# Reshaping a nanobody against a DUF559 domain-containing protein

The surface covered by the nanobody was mostly helical, a mix of hydrophobic and charged side chains with a little loop alongside. It belonged to a DUF559 domain-containing protein from Enterovirga sp. DB1703. All structures, and the effect of every swap, were computed rather than measured.

Target: MTRHEVKVWNWIREVLVPLGFHFRRQVPIGRYVVDFACLKQRLIVELDGEQHGRDPAIEAADRERDRLLSREGYQVLRFTNQDVDRRKIVVLDTILAALRGEWSARNPASPDVRSPYNRAN

Starting nanobody: QVQLQESGGGLVQAGGSLRLSCAGSGRTFSKYFIAWFRQAPGKEREFVSSISGIIGIMVYRDSVKGRFTIARDNAANAVYLQMNSLKPEDTAVYYCAALTNLPGFDYWGQGTQVTVSS

Here is the predicted structure of the unmutated complex.
Amino acid sequence: MTRHEVKVWNWIREVLVPLGFHFRRQVPIGRYVVDFACLKQRLIVELDGEQHGRDPAIEAADRERDRLLSREGYQVLRFTNQDVDRRKIVVLDTILAALRGEWSARNPASPDVRSPYNRAN
Amino acid sequence: QVQLQESGGGLVQAGGSLRLSCAGSGRTFSKYFIAWFRQAPGKEREFVSSISGIIGIMVYRDSVKGRFTIARDNAANAVYLQMNSLKPEDTAVYYCAALTNLPGFDYWGQGTQVTVSS
């Protein structure tokens, strides 16, 4: 696991697991392996590397991956390494809101819902 | 630097109520993820309740849900834990803790004793 994956895993164990949300690491879902998943809540958490957003082929593969995972009923939250280093509270708030059904950016039954945490904060 | 001070503990009869306070220092206290933990003698420290920083997502340990209420007062730079219908098994030292955006560091208060007599 990368350094940032270790940080997020520690936050999951310290906060989310005691609350009854069971996460797994490096979870095979279909033909993909995702960084973290809460299978009961059908939530995937992915950490994007620095190359993300620089390569159109990587972005196209990510859109295809997200489309396939959404067909399996999964919601995907993506965070950058900078988010992990600088915005720990925003990361945890977003994950908790998604786990409790209080936030949904990519539910197919909902139009393009933006994250409430995109504000400067 | 964040400093946390718990207050409001004491001795109370079963069925009674107490309100714990976690007073924080610093301008960004309103953004912190604040959690209450408790530790009874000879037991491991356990999570009680939390309130997240920005949205204010509230979470409770199952055994306290419906009896305890967590709330944030940004004007007072404090987080409160209202504890109702207290039981002897709630007897513990209660700690507040803050998760901040700073890497690798959690802040903890010194704890406040809550004792519930039968």

Numbering ran sequentially along each chain, without an antibody scheme. In the starting model, the binder's second loop, CDR2, hydrogen-bonded to target Asp93 and leaned on the hydrophobic residues around it. Its third loop, CDR3, reached target Lys88 and Ile89. Each round altered the baseline, the best design up to that point, and was compared with it.

## Round 1: isoleucine 54 to arginine, methionine 58 to tyrosine

The predicted interaction with the target suffered badly. Binder Ile54 had rested on target Ile89, Val90 and Asn121, while Met58 only grazed target Arg100. The variant had no reliable pose. A charge may have suited that largely hydrophobic patch poorly, but neither swap was tested alone.

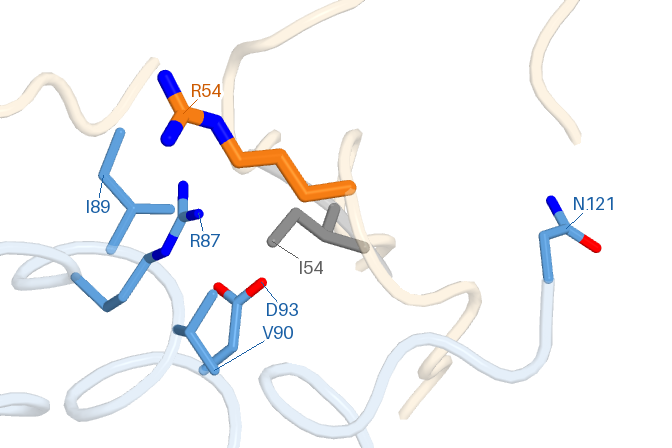
Isoleucine 54 to arginine near target Ile89, Val90 and Asp93, with the old side chain gray, the new one orange and target residues blue. These views use one predicted model apiece and draw its polar contacts as dashes; some don't hold up in repeat predictions, and the text doesn't count them.

## Round 2: isoleucine 55 to leucine, phenylalanine 105 to tryptophan

Predicted affinity improved, and this pair became the baseline. Binder Leu55 kept the backbone hydrogen bond to target Asp93 and also packed against it. Where Phe105 had merely brushed target Lys88, Trp105 lay on target Val15 and Leu19 and hydrogen-bonded to the Glu14 backbone. Tryptophan offers a broad ring and a hydrogen-bond donor, a plausible fit here, though the two swaps shared the credit.

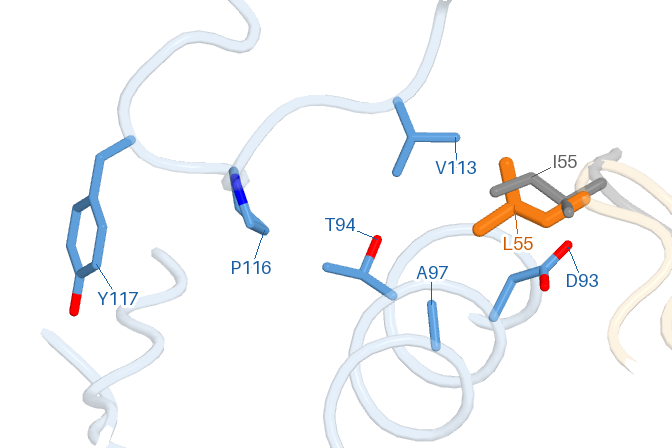
Isoleucine 55 to leucine, with target Asp93, Thr94 and Ala97.

## Round 3: glycine 53 to lysine, threonine 100 to isoleucine

Modelled binding strength fell far below the baseline. Binder Gly53 had sat at the edge of target Asp93, and Thr100 near target Lys88 and Ile89. Such light contacts did not explain why the variant could not be placed confidently, although a glycine site may lack room for lysine.

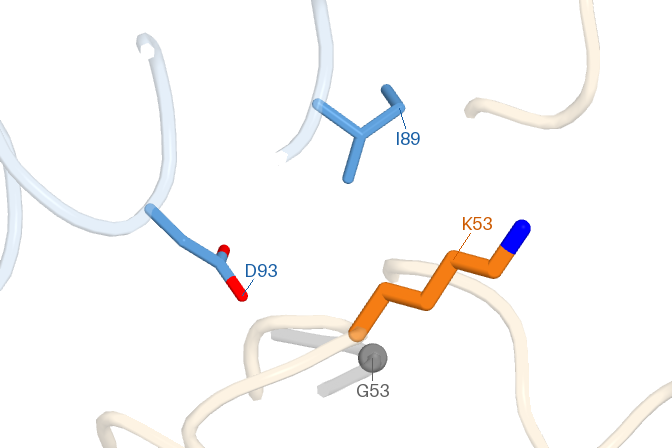
Glycine 53 to lysine, with target Ile89 and Asp93.

## Round 4: leucine 55 to isoleucine, isoleucine 57 to leucine

The computed interaction suffered heavily, leaving no dependable pose. Binder Leu55 had contacted target Asp93, and Ile57 had nestled against target Leu96, Ala97, Arg100 and Glu102. Because the starting design had tolerated Ile55, suspicion fell on position 57, where leucine's different branching may have fitted poorly.

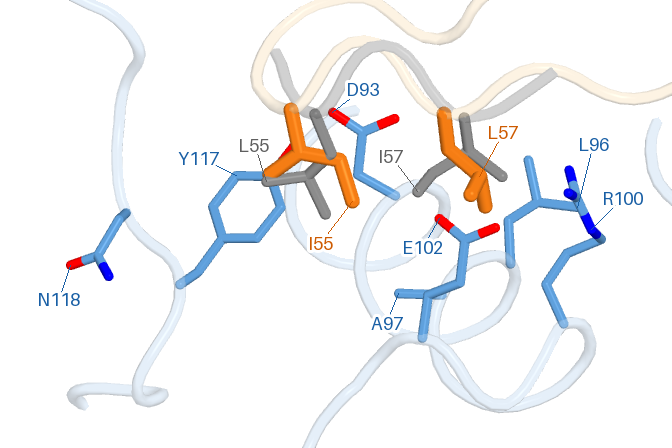
Leucine 55 to isoleucine and isoleucine 57 to leucine, with target Asp93, Leu96, Ala97 and Arg100.

## Round 5: serine 52 to glycine, glycine 104 to asparagine

Expected affinity worsened sharply, and the binder's placement became uncertain. Binder Ser52 had hydrogen-bonded to target Asp93, and the Gly104 backbone to target Glu14. One swap removed a hydroxyl and the other restricted a flexible backbone, so either could have been responsible.

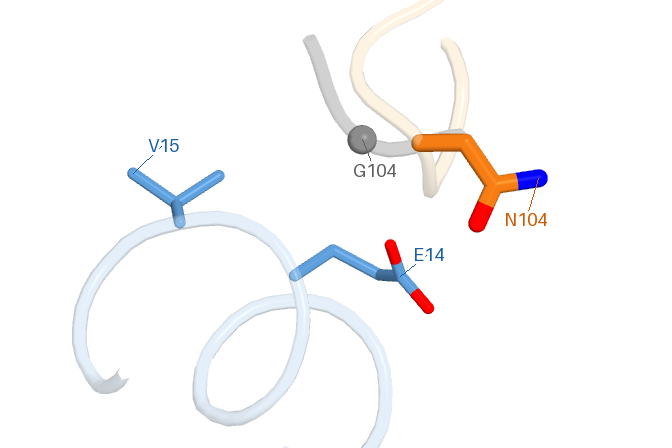
Glycine 104 to asparagine, with target Glu14 and Val15.

## Round 6: leucine 99 to glycine, threonine 100 to arginine

Predicted binding was much weaker than the baseline's, with no credible pose. Binder Leu99 had touched target Val15 and Ile89, while Thr100 skimmed target Lys88 and Ile89. Glycine could have loosened CDR3, or arginine could have been repelled by the lysine.

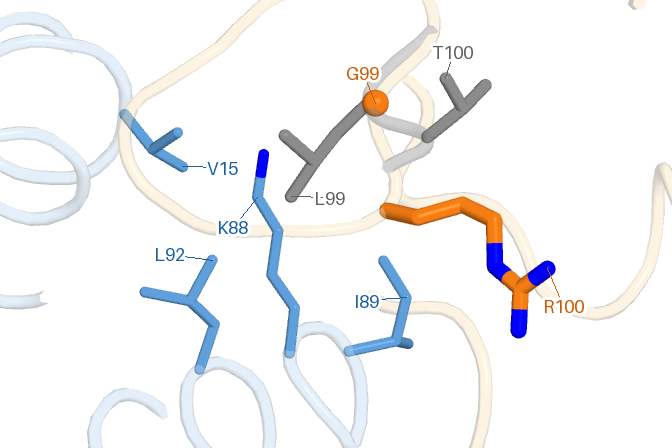
Leucine 99 to glycine and threonine 100 to arginine, overlaid on the earlier pose, with target Val15, Lys88 and Ile89.

## Round 7: isoleucine 57 to tryptophan

The modelled interaction suffered greatly. Binder Ile57 had fitted among target Leu96, Ala97, Arg100 and Glu102, but tryptophan yielded no trustworthy arrangement. This single swap suggested that the site required a particular shape as well as hydrophobicity.

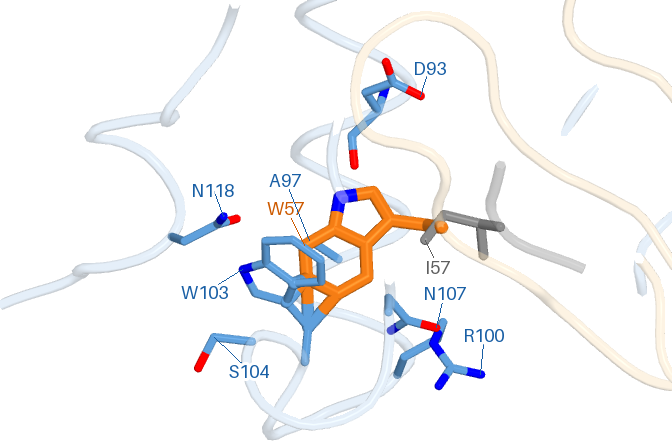
Isoleucine 57 to tryptophan, with target Asp93, Ala97, Arg100 and Trp103.

## Round 8: methionine 58 to threonine

Predicted affinity was roughly maintained, and the baseline stayed. Binder Thr58 made the same backbone hydrogen bond to target Arg100 as Met58. A contact made through the main chain can survive a new side chain, which probably explained the tolerance.

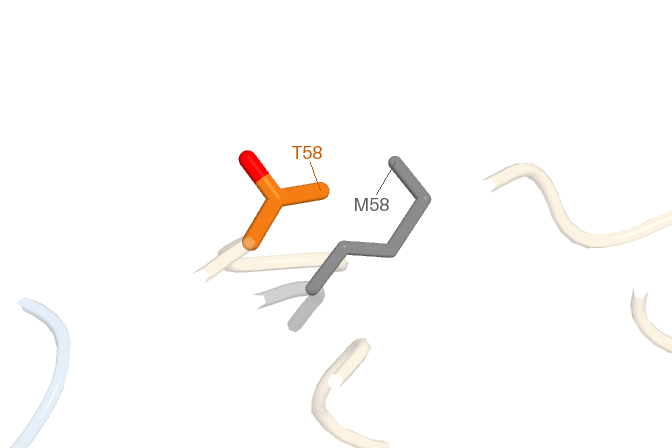
Methionine 58 to threonine, with no target residue near enough to be drawn.

## Round 9: leucine 55 to alanine, asparagine 101 to glutamate

Computed binding strength seemed level with the baseline, so neither swap was kept. Binder Ala55 retained the backbone bond to target Asp93 but lost leucine's packing. Glu101, like Asn101, only brushed target Lys88, now along with Ile89. Binder Trp105 also lost touch with target Leu19. The effects may have been small or may have cancelled.

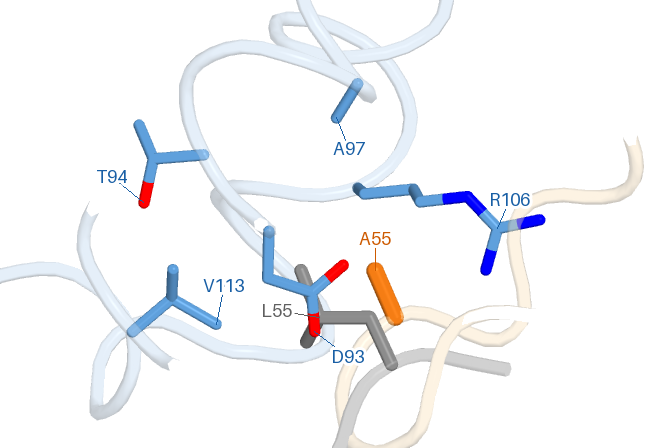
Leucine 55 to alanine, with target Asp93, Thr94 and Ala97.

## Round 10: serine 52 to threonine, leucine 55 to valine

The predicted interaction suffered severely, and no convincing pose emerged. Binder Ser52 and Leu55 had both hydrogen-bonded to target Asp93. Position 55 had already accepted isoleucine and alanine, hinting that threonine's extra methyl at 52 caused crowding, though the pair left this unproven.

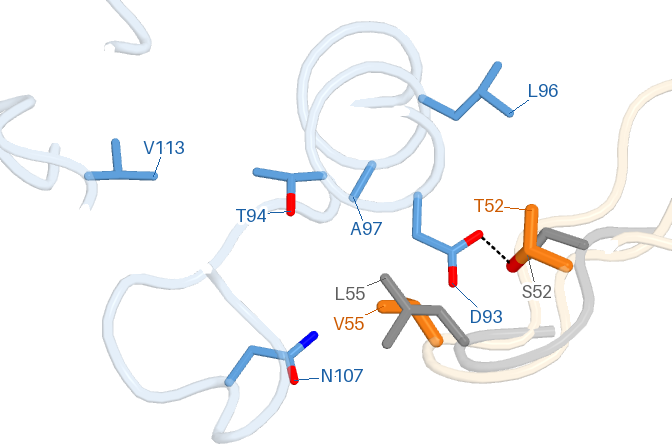
Serine 52 to threonine and leucine 55 to valine, with target Asp93, Thr94 and Leu96.

## Round 11: asparagine 101 to aspartate

Expected affinity improved, and Asp101 joined the baseline. The binder residue had grazed target Lys88 and now grazed Ile89 too, hardly enough to explain the gain. A negative charge near the lysine may have helped, although no salt bridge appeared, and glutamate here had brought no net gain alongside Ala55.

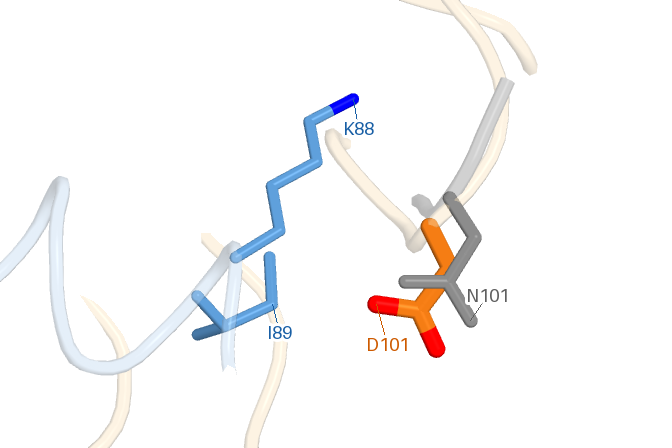
Asparagine 101 to aspartate, with target Lys88 and Ile89.

## Round 12: leucine 99 to serine

Modelled binding strength rose above the baseline, and Ser99 was carried forward. It kept contact with target Val15 but gave up Ile89. Binder Ser50 now met target Leu19 and Trp105 hydrogen-bonded to the target's Val15 backbone, while binder Gly104 lost its bond to target Glu14. The smaller residue perhaps let its neighbours settle better. Round 6's glycine had come with Arg100, so it was no clean test of size.

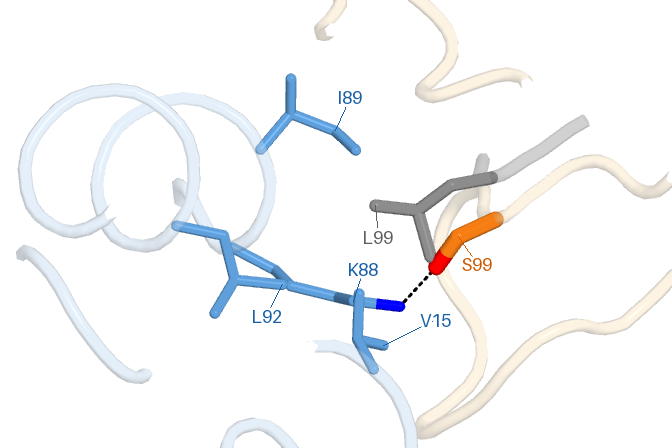
Leucine 99 to serine, with target Val15, Lys88 and Ile89.

## Round 13: glycine 53 to arginine

The computed interaction suffered markedly. Binder Gly53 had lain just within reach of target Asp93, yet offering that acid a positive partner left no reliable pose. As with lysine in round 3, a long, charged side chain probably could not be accommodated.

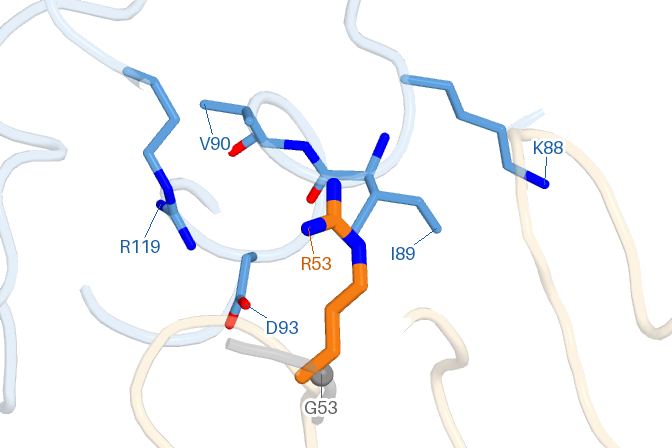
Glycine 53 to arginine, overlaid on the earlier pose, with target Ile89, Val90 and Asp93.

## Round 14: isoleucine 57 to phenylalanine

Predicted affinity worsened. Binder Phe57 still rested on target Leu96 and Ala97 but lost isoleucine's contacts with Arg100 and Glu102, and binder Val59 also parted from target Arg100. A new backbone bond from binder Gly53 to target Asp93 did not compensate. The flat ring apparently suited this site less well than isoleucine.

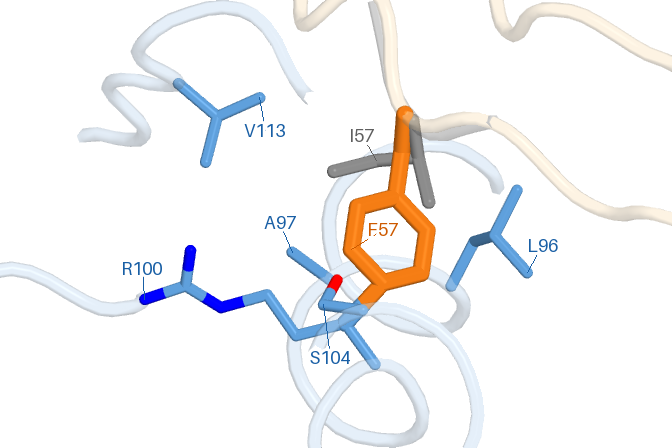
Isoleucine 57 to phenylalanine, with the old binder laid onto the new pose, beside target Leu96, Ala97 and Arg100.

## Round 15: serine 52 to asparagine

Expected binding strength dropped far below the baseline. Binder Asn52 preserved the hydrogen bond to target Asp93 and added contact with Leu96, but binder Ser50 and Val59 lost their contacts with target Leu19 and Arg100, respectively. The larger side chain may have pushed the surfaces out of register.

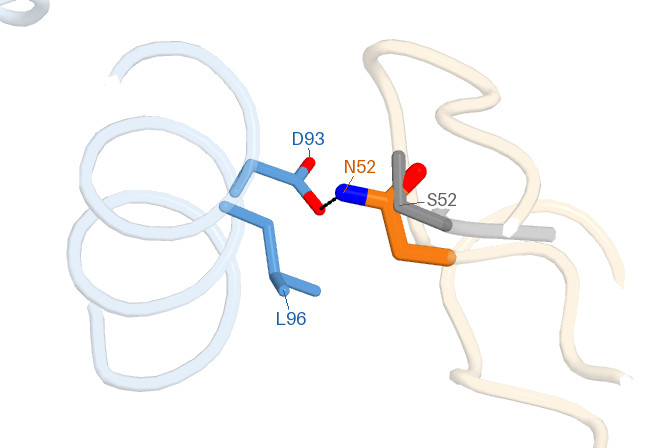
Serine 52 to asparagine, with target Asp93 and Leu96.

## Round 16: serine 52 to lysine, leucine 55 to aspartate

The modelled interaction suffered badly, with no dependable placement. Both original binder residues had hydrogen-bonded to target Asp93. Lysine was probably too long for position 52, and aspartate at 55 would have brought two acids together, but their effects could not be separated.

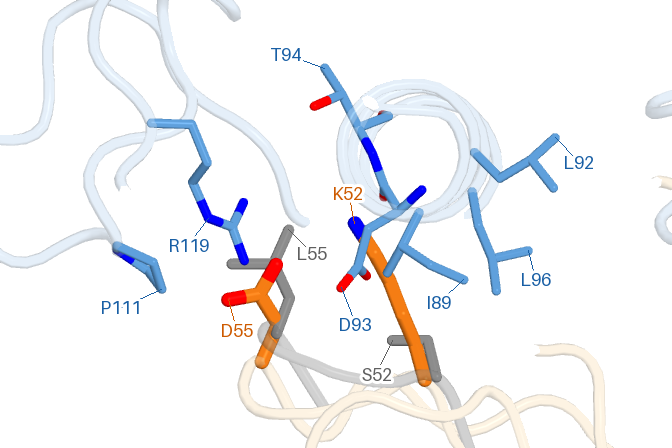
Serine 52 to lysine and leucine 55 to aspartate, overlaid on the earlier pose, with target Leu92, Asp93 and Leu96.

## Round 17: glycine 53 to proline, isoleucine 54 to tryptophan

Predicted affinity improved, and both swaps were kept. In the baseline, binder Ile54 offered just a backbone bond to target Asp93. Trp54 retained it and spread over target Val90, Asp93 and Pro116. Pro53, like glycine, touched the target only lightly. Binder Pro103 gained contact with target Asn10 and Glu14, while Ser99 left target Val15. Added ring packing and a stiffer loop were both plausible causes.

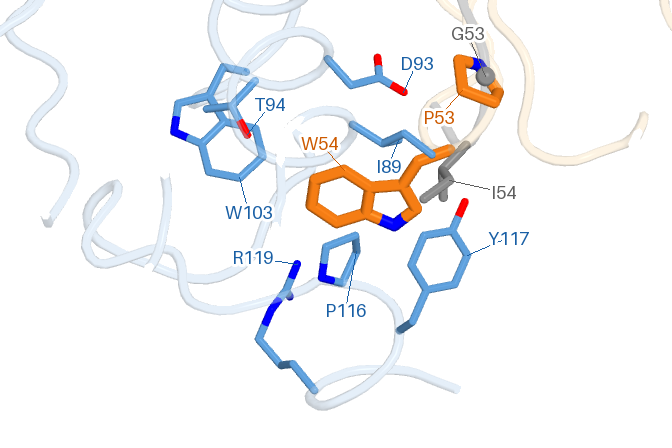
Glycine 53 to proline and isoleucine 54 to tryptophan, with target Ile89, Asp93 and Pro116.

## The final design

The round 17 variant was the best overall, with a confidently modelled interface and far better predicted binding than the start. It carried Pro53, Trp54, Leu55, Ser99, Asp101 and Trp105.

Final nanobody: QVQLQESGGGLVQAGGSLRLSCAGSGRTFSKYFIAWFRQAPGKEREFVSSISPWLGIMVYRDSVKGRFTIARDNAANAVYLQMNSLKPEDTAVYYCAASTDLPGWDYWGQGTQVTVSS

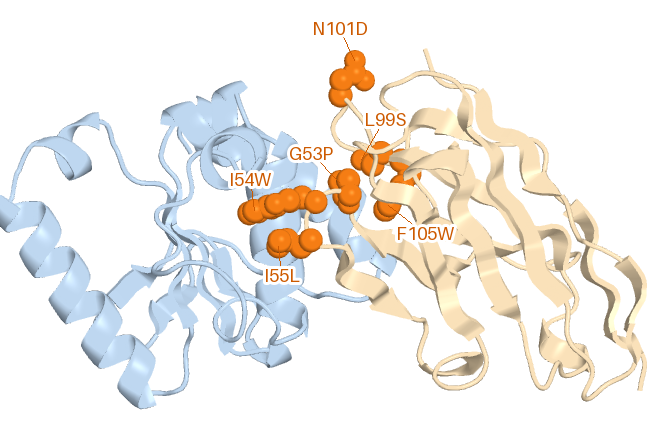
The final complex, with the target pale blue, the binder pale orange and side chains that differ from the start shown as orange spheres.

## What this target wanted from a binder

The predictions favored a close-fitting CDR2 around target Asp93, held by the hydroxyl of binder Ser52 and the backbone at 54 and 55. Around this polar centre they favored hydrophobic side chains: binder Phe33 on target Ile89 and Leu92, Ile57 on Leu96 and Ala97, and Val59 on Phe21 and Leu96. Trp54 and Leu55 suited the same region, though each arrived with another swap, Trp54 with Pro53.

In CDR3, the predictions favored a small serine at 99 and an aspartate at 101, near target Lys88. Binder Trp105, also part of a pair, covered target Val15 and Leu19, with framework Phe47 sharing Leu19. Position 58 bonded through its backbone and accepted methionine or threonine.

The predictions argued against enlarging binder Ser52, placing long positive side chains at 53, or replacing Ile57, especially with an aromatic ring. Arginine at 54 and replacements of Thr100 or Gly104 also fared poorly, but only in pairs, so those warnings were less certain.